The site on CST complex subunit STN1 from flowering plants (Mesangiospermae) posed a problem of mixed chemistry. A helix presented aliphatic and aromatic side chains, with acidic loops near one end and basic residues toward the other, so a binder had to meet nonpolar surface and both signs of charge within a small area.

Target sequence: MDHLLHLVHVKILAADLLSLTIQHTSPPAFLRCGRTVARAELVGIVVSRDRREKFLRFVIDDGTGCVPCILWLNHQYLNASTSSGLSESDPTAEIALKMSEEVRLGTLLRVRGKITTYRGAIQITVRDVVVEKDPNSEVLHWLQCVRLAKECYDLPPSSGQDGT

Starting sequence of the 87-residue minibinder: GREAIERIFQGEVEEVAPALEARLKREGASPQLIAAFMSRFYRRYAAHIERVLDRIERRGGDDGAAARRLVAEFKQVSEELKRELRQ

Here is the predicted structure of the unmutated complex.
């Protein structure tokens, strides 16, 4: 059982993610229908990638939009995790490098990560990447996203917005 | 053969596509969103079918067992989607 999954990645279409309201706090917050959204799950095709020393930047397209994603590859990811020393064989760094090799043009990916900004634009700071071999994964994700969007749209604003 | 496998795959798509479109309508997706998703569905499934067929053609001598396994996997995937669409 994994109780940490209650820190849930919200299944969301690219168009809806890119339309989130940005609250300019420190750090920024992102709102959908008056509710905070911190983590997102996307499914789409890799349409560009740019590998650098410390990170992989890529873009996924789910048919509704293009979402920039950044995958940090080594030491910065490790700095928050442990005081056990500087191990070259740390599994987290190894996992990030393996994920970076799976991000290839034309590949269908499931991407989970934190919603962040870069130069004022929404992006995903990647936590997890899974190559989806089954095309149904994209279709089922569409249905889940459409349902969640409808539930959000059908509810009154939770903040009691009064912007007359 | 190749033709028989293509017929199986196309049959599965023809069952799923109308169900998917009906489900998207029922969920309240806009006509523009439905059109985009259906177009992408056909493109993605066509590409997948072609990759499977190419793989079977390249295998040579034991194509029968590999082909049967790939068809079974595709049918399982299709059945799972049909079940989800019925909800």
């Amino acid at each position: 059982m994994d109780h940490l999954l209650h820190l849930v990645h919200v299944k969301i279409l690219a168009a809806d993610l890119l339309s989130l309201t940005i609250q300019h706090t420190s750090p920024p917050a992102f709102l959908r229908c008056g509710r905070t959204v911190a983590r997102a799950e996307l499914v789409g095709i890799v349409v560009s990638r740019d590998r650098r020393e410390k990170f992989l930047r890529f873009v996924i397209d789910d048919g509704t939009g293009c979402v920039p994603c950044i995958l940090w590859l080594n030491h910065q990811y490790l700095n928050a995790s442990t005081s056990s020393g500087l191990s070259e064989s740390d599994p987290t760094a190894e996992i990030a490098l393996k994920m970076s090799e799976e991000v290839r043009l034309g590949t269908l990916l499931r991407v989970r990560g934190k919603i962040t900004t870069y130069r004022g634009a929404i992006q995903i700071t990647v936590r997890d990447v899974v190559v989806e071999k089954d095309p149904n994964s994209e279709v089922l994700h569409w249905l889940q996203c459409v349902r969640l969007a409808k539930e959000c749209y059908d509810l009154p604003p939770s903040s009691g917005q009064d912007g007359t | 053969g190749r033709e028989a496998i293509e017929r199986i795959f196309q049959g599965e798509v023809e069952e799923v596509a109308p169900a998917l479109e009906a489900r998207l309508k029922r969920e309240g997706a806009s006509p523009q969103l439905i059109a985009a998703f259906m177009s992408r569905f056909y493109r993605r499934y066509a590409a997948h079918i072609e990759r499977v067929l190419d793989r079977i053609e390249r295998r040579g001598g034991d194509d029968g067992a590999a082909a049967r396994r790939l068809v079974a996997e595709f049918k399982q995937v299709s059945e799972e989607l049909k079940r989800e669409l019925r909800q």

All structures and outcomes here were computed, and none was measured in an assay. In the starting model, three binder helices lay against target V139, W142, L143 and their surroundings. Each step altered the parent sequence, meaning the best design up to that point, and was compared with it.

F37Y, in binder helix 2, scored far below the starting sequence. Like the phenylalanine, the tyrosine lay against target L13, T64 and W142, while binder Y45 lost contact with target P135. The added hydroxyl gained no hydrogen bond to the target and may have been costly to bury.

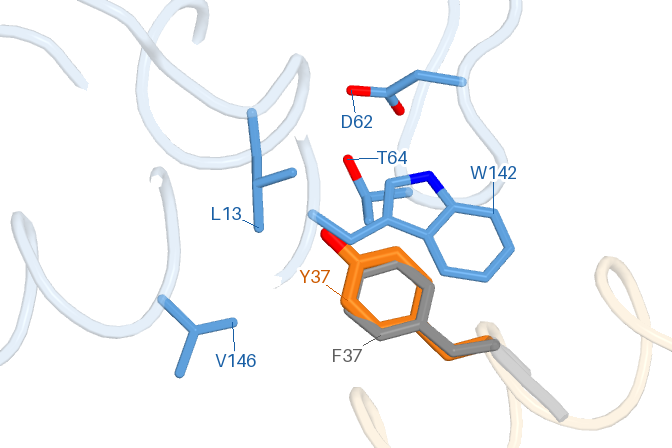
F37Y with target L13, T64 and W142, showing the old side chain in gray, the new in orange and target residues in blue. Each close-up shows one of several predicted models, with close polar atoms joined by dashes; the description keeps to bonds found in a majority of the models.

Combining E27Y in helix 1 with R40N in helix 2 had a large negative predicted effect. Binder Y27 traded a salt bridge to target R147 for packing against V146 and R147. Binder N40 hydrogen-bonded to the target backbone at D62 rather than D61 and lacked the arginine's salt bridge to E138. Ion pairs disappeared at both positions, but neither substitution could be blamed individually.

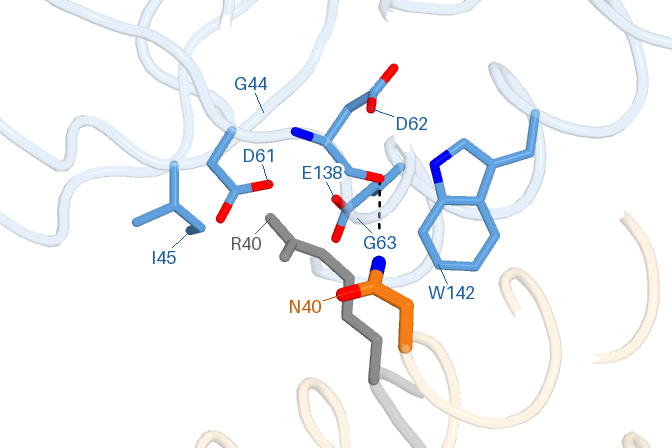
R40N beside target D61, D62, G63, E138 and W142.

With L20R in helix 1 and R44S in helix 2, the design scored far below the parent sequence. Binder L20 had contacted target V139 and L143, while binder R44 had rested on target I45 and paired with E138. The variant could not be placed reliably, so a charge on nonpolar surface and a missing salt bridge were only possible causes.

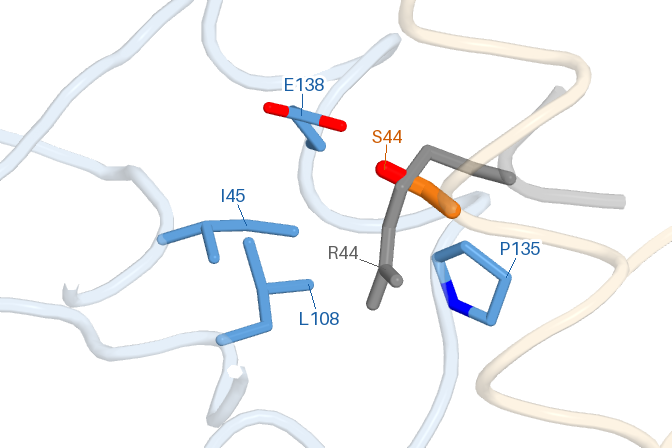
R44S with target I45, P135 and E138.

The predicted effect of L81Y, in helix 3, was strongly negative. The tyrosine kept the leucine's contacts with target N136 and V139 and also reached L140. The contacts did not explain the drop, although a rigid ring with a polar tip may have fitted poorly.

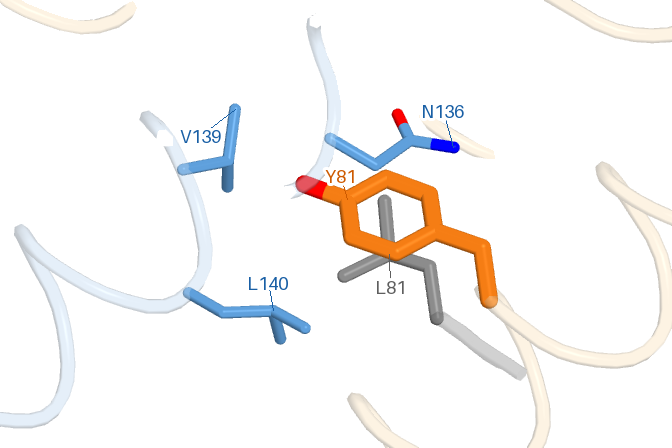
L81Y near target N136, V139 and L140.

F37Q scored far below the parent sequence. The glutamine hydrogen-bonded to the backbone of target D62 but gave up packing against L13, T64 and W142. Binder R40 and F41 also lost contact with target W142, suggesting that the polar bond was a poor exchange for nonpolar cover over the tryptophan.

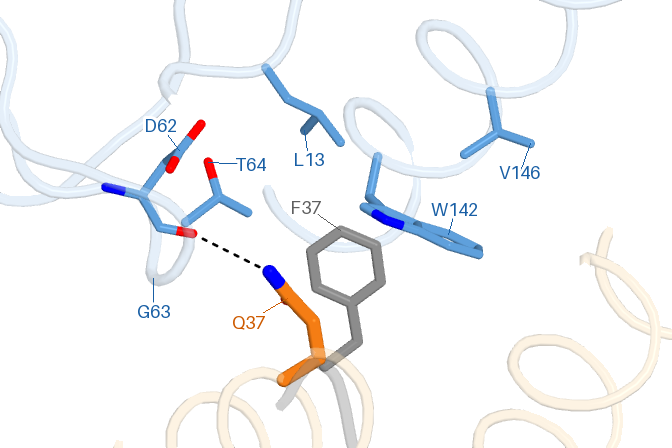
F37Q among target L13, D62, T64 and W142.

At the same position, F37L had a positive predicted effect and was carried forward. Of the phenylalanine's target partners, L13, T64 and W142, the leucine retained only W142. The gain therefore did not reflect wider contact; a smaller side chain that remained nonpolar perhaps let helix 2 sit more comfortably.

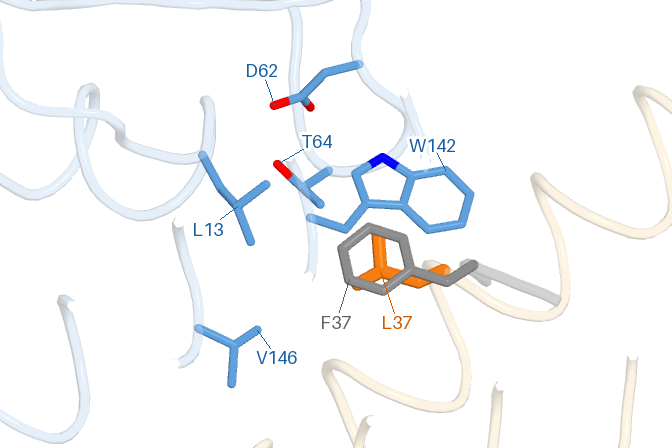
F37L with target L13, T64 and W142.

L37M scored far below this new parent sequence. Methionine met target W142 just as leucine had, and binder L85 gained contact with target L143. Nothing in these contacts accounted for the loss, though a flexible, unbranched chain may cost more to hold in place.

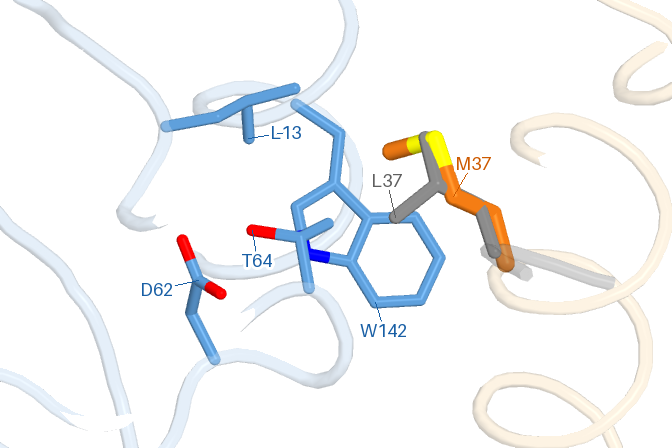
L37M beside target T64 and W142.

L24F, in helix 1, scored about level with the parent sequence and was not kept. The leucine had touched target L143, whereas the ring spanned W142, L143 and V146. This nonpolar stretch apparently had room for a larger group without rewarding it.

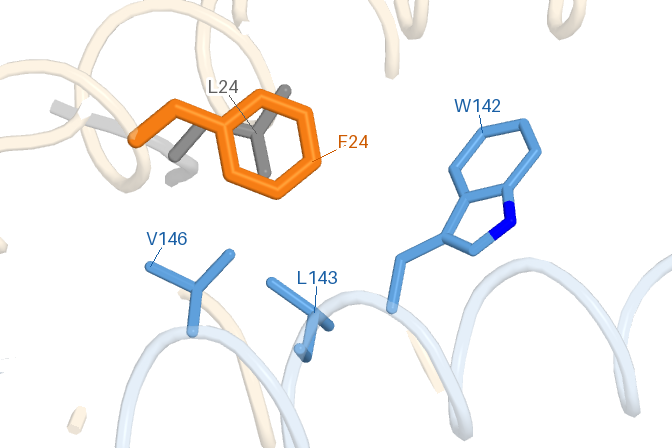
L24F against target W142, L143 and V146.

Together, L20E and R44E had a large negative predicted effect. Binder L20 had contacted target V139, and binder R44 had formed a salt bridge with target E138. No dependable arrangement emerged for the variant. In the old one, carboxylates would have faced a nonpolar side chain and another acid, either of which could have been unfavorable.

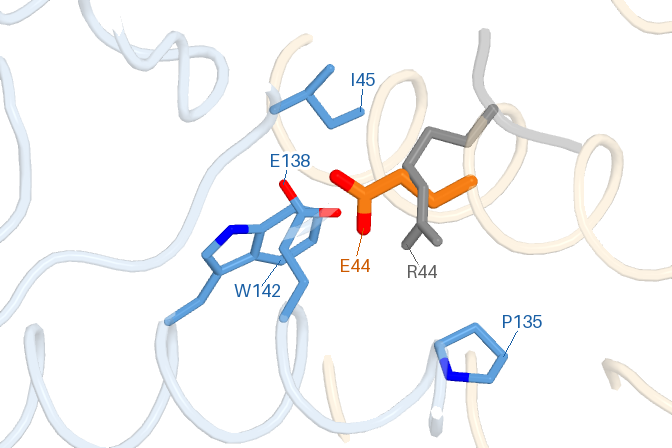
R44E laid onto the earlier design's pose, with target I45, P135 and E138.

D62F, in a binder loop, scored above the parent sequence and was retained. Neither the aspartate nor the phenylalanine made persistent contact with the target, so the interface offered no explanation. An indirect effect on the binder's own conformation was possible.

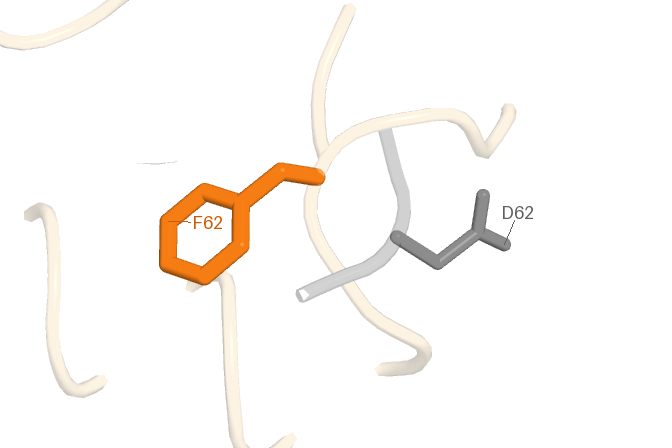
Binder D62F, with the old binder laid onto the new pose and no target residue near enough to draw.

The predicted effect of H48L, in helix 2, was neutral, and the histidine stayed. Both side chains lay against target P135. Binder R40 and Y45 each lost a hydrogen bond to the target backbone, while binder A29 reached target V146. Covering the proline did not appear to require an imidazole ring.

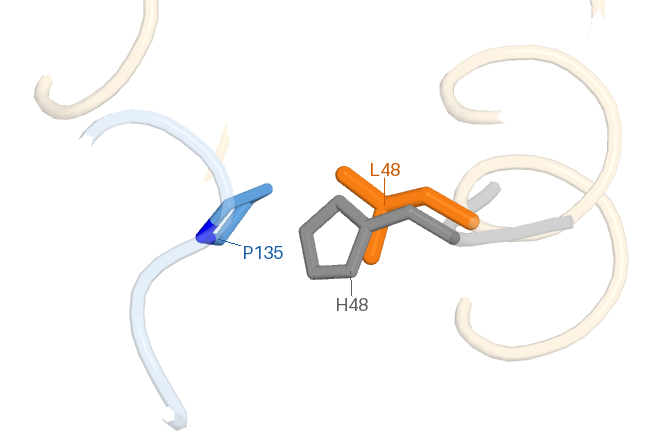
H48L next to target P135.

E84L, in helix 3, made little predicted difference and was not adopted. Glutamate and leucine both contacted target L140. The glutamate's methylene groups may already have supplied what packing was useful there.

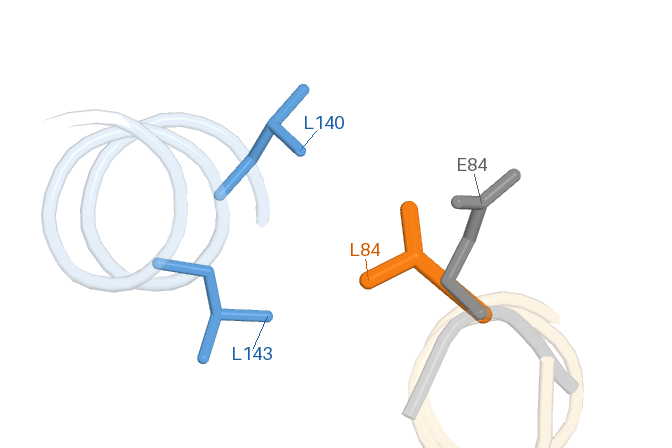
E84L with target L140 and L143.

The charge reversal E27R scored below the parent sequence. The arginine lay along target L143, V146 and R147 and hydrogen-bonded to the L143 backbone. However, it replaced a salt bridge to R147 with a close approach of positive charges, which probably outweighed the added packing.

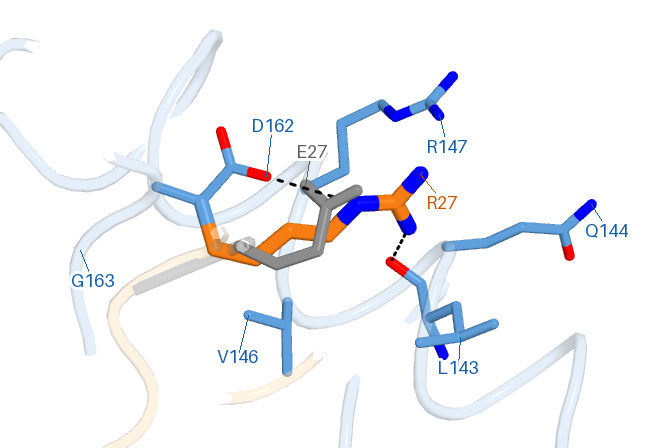
E27R near target L143, V146 and R147.

For Y45N, in helix 2, the predicted effect was strongly negative. The tyrosine had rested against target P135 and V139 and hydrogen-bonded to both the side chain and backbone of N136. Asparagine held no stable target contact, presumably because it was too short to bring its amide within reach.

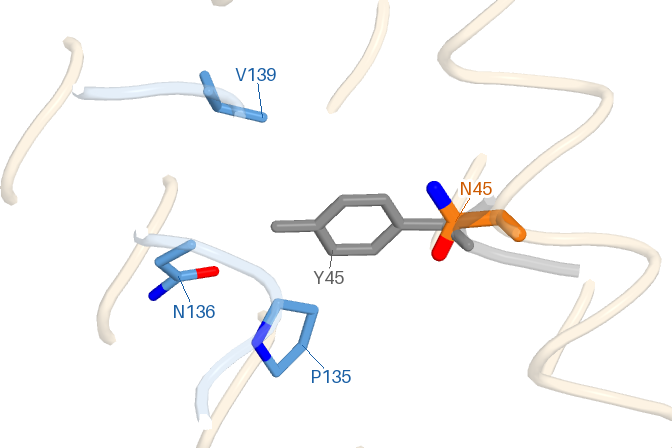
Y45N with target P135, N136 and V139.

A step pairing R40A in helix 2 with V77K in helix 3 scored above the parent sequence, and both substitutions were carried forward. Binder A40 still touched target W142 but lost the arginine's salt bridges to D61 and E138 and its hydrogen bonds to the loop backbone. Binder K77 kept a backbone hydrogen bond to target N136 and added a salt bridge to D134. Meanwhile, binder R44 took up a hydrogen bond to the target D61 backbone, and binder L37 reached target T64. The new ion pair and the rearrangement could both have helped, but their shares were not separated.

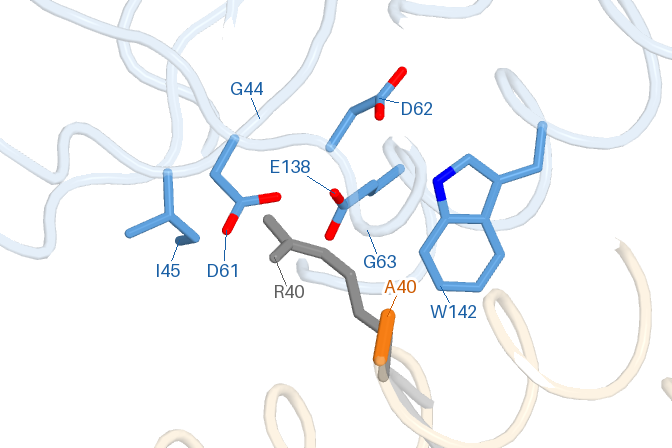
R40A beside target D61, D62, E138 and W142.

L37I with Y45I scored far below the updated parent sequence. Binder I37 kept target W142 but lost T64, and binder I45 retained none of the tyrosine's contacts with target P135 and N136. Binder H48 and K77 also lost their target contacts. Given Y45N, removing the tyrosine was a plausible cause, leaving the effect of L37I unresolved.

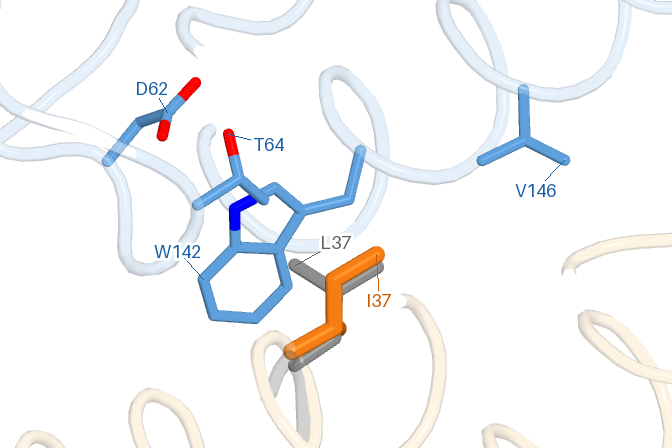
L37I near target T64 and W142.

Y45G had a large negative predicted effect. Without a side chain, the position lost its packing against target P135 and its hydrogen bonds to N136. Binder H48 again left target P135, and binder K77 left target D134 and N136, suggesting that the tyrosine steadied this whole end of the interface.

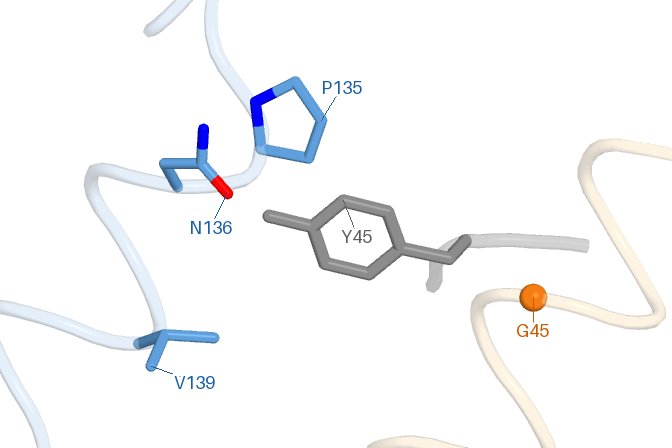
Y45G alongside target P135, N136 and V139.

L37F, which restored the starting residue, scored far below the parent sequence. The leucine had contacted target T64 and W142, whereas the variant's placement was too uncertain to interpret. The result agreed with the earlier preference for leucine over phenylalanine.

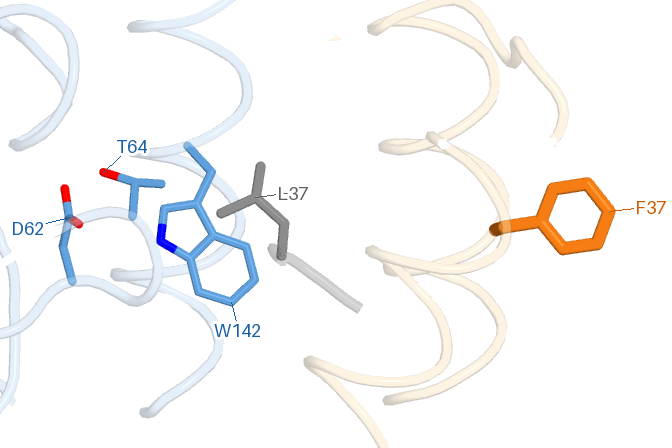
L37F laid onto the earlier design's pose, with target D62, T64 and W142.

The best design in the series carried F37L, R40A, D62F and V77K. It scored far above the starting sequence, and its interface was predicted with confidence.

Final sequence: GREAIERIFQGEVEEVAPALEARLKREGASPQLIAALMSAFYRRYAAHIERVLDRIERRGGFDGAAARRLVAEFKQKSEELKRELRQ

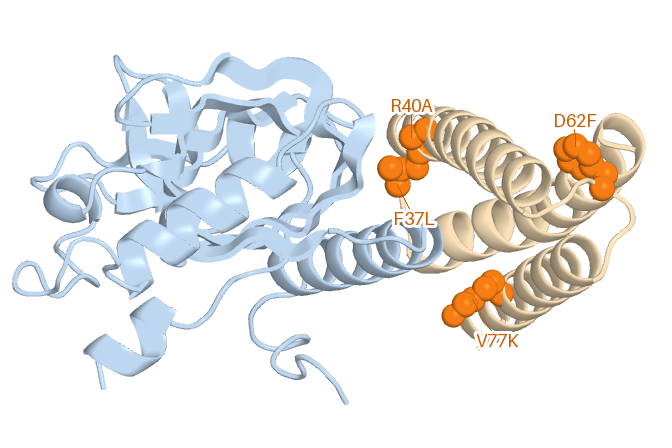
The final complex, with the target in pale blue, the binder in pale orange and side chains that differ from the start as orange spheres.

Overall, the predictions favored a closely fitted nonpolar center bordered by complementary charges. Binder position 37 did best with leucine against target W142, and position 45 with tyrosine, which both covered target P135 and hydrogen-bonded to N136. Binder L20, L24, F41 and L81 completed the cover over target V139, W142 and L143. At the margins, the favored design paired binder E27 with target R147, binder R44 with target E138, and binder K77 with target D134, alongside a small alanine at binder position 40. Evidence for binder positions 20, 40, 44 and 77 came only from paired substitutions, and the benefit of binder F62 remained unexplained.

The predictions disfavored aromatic, polar or unbranched replacements for binder L37, loss of the tyrosine at 45, a tyrosine at 81 and a positive charge at 27. They also disfavored a charge at 20 combined with loss of the arginine at 44. Added bulk or hydrophobicity at binder positions 24, 48 and 84 was tolerated but brought no predicted gain.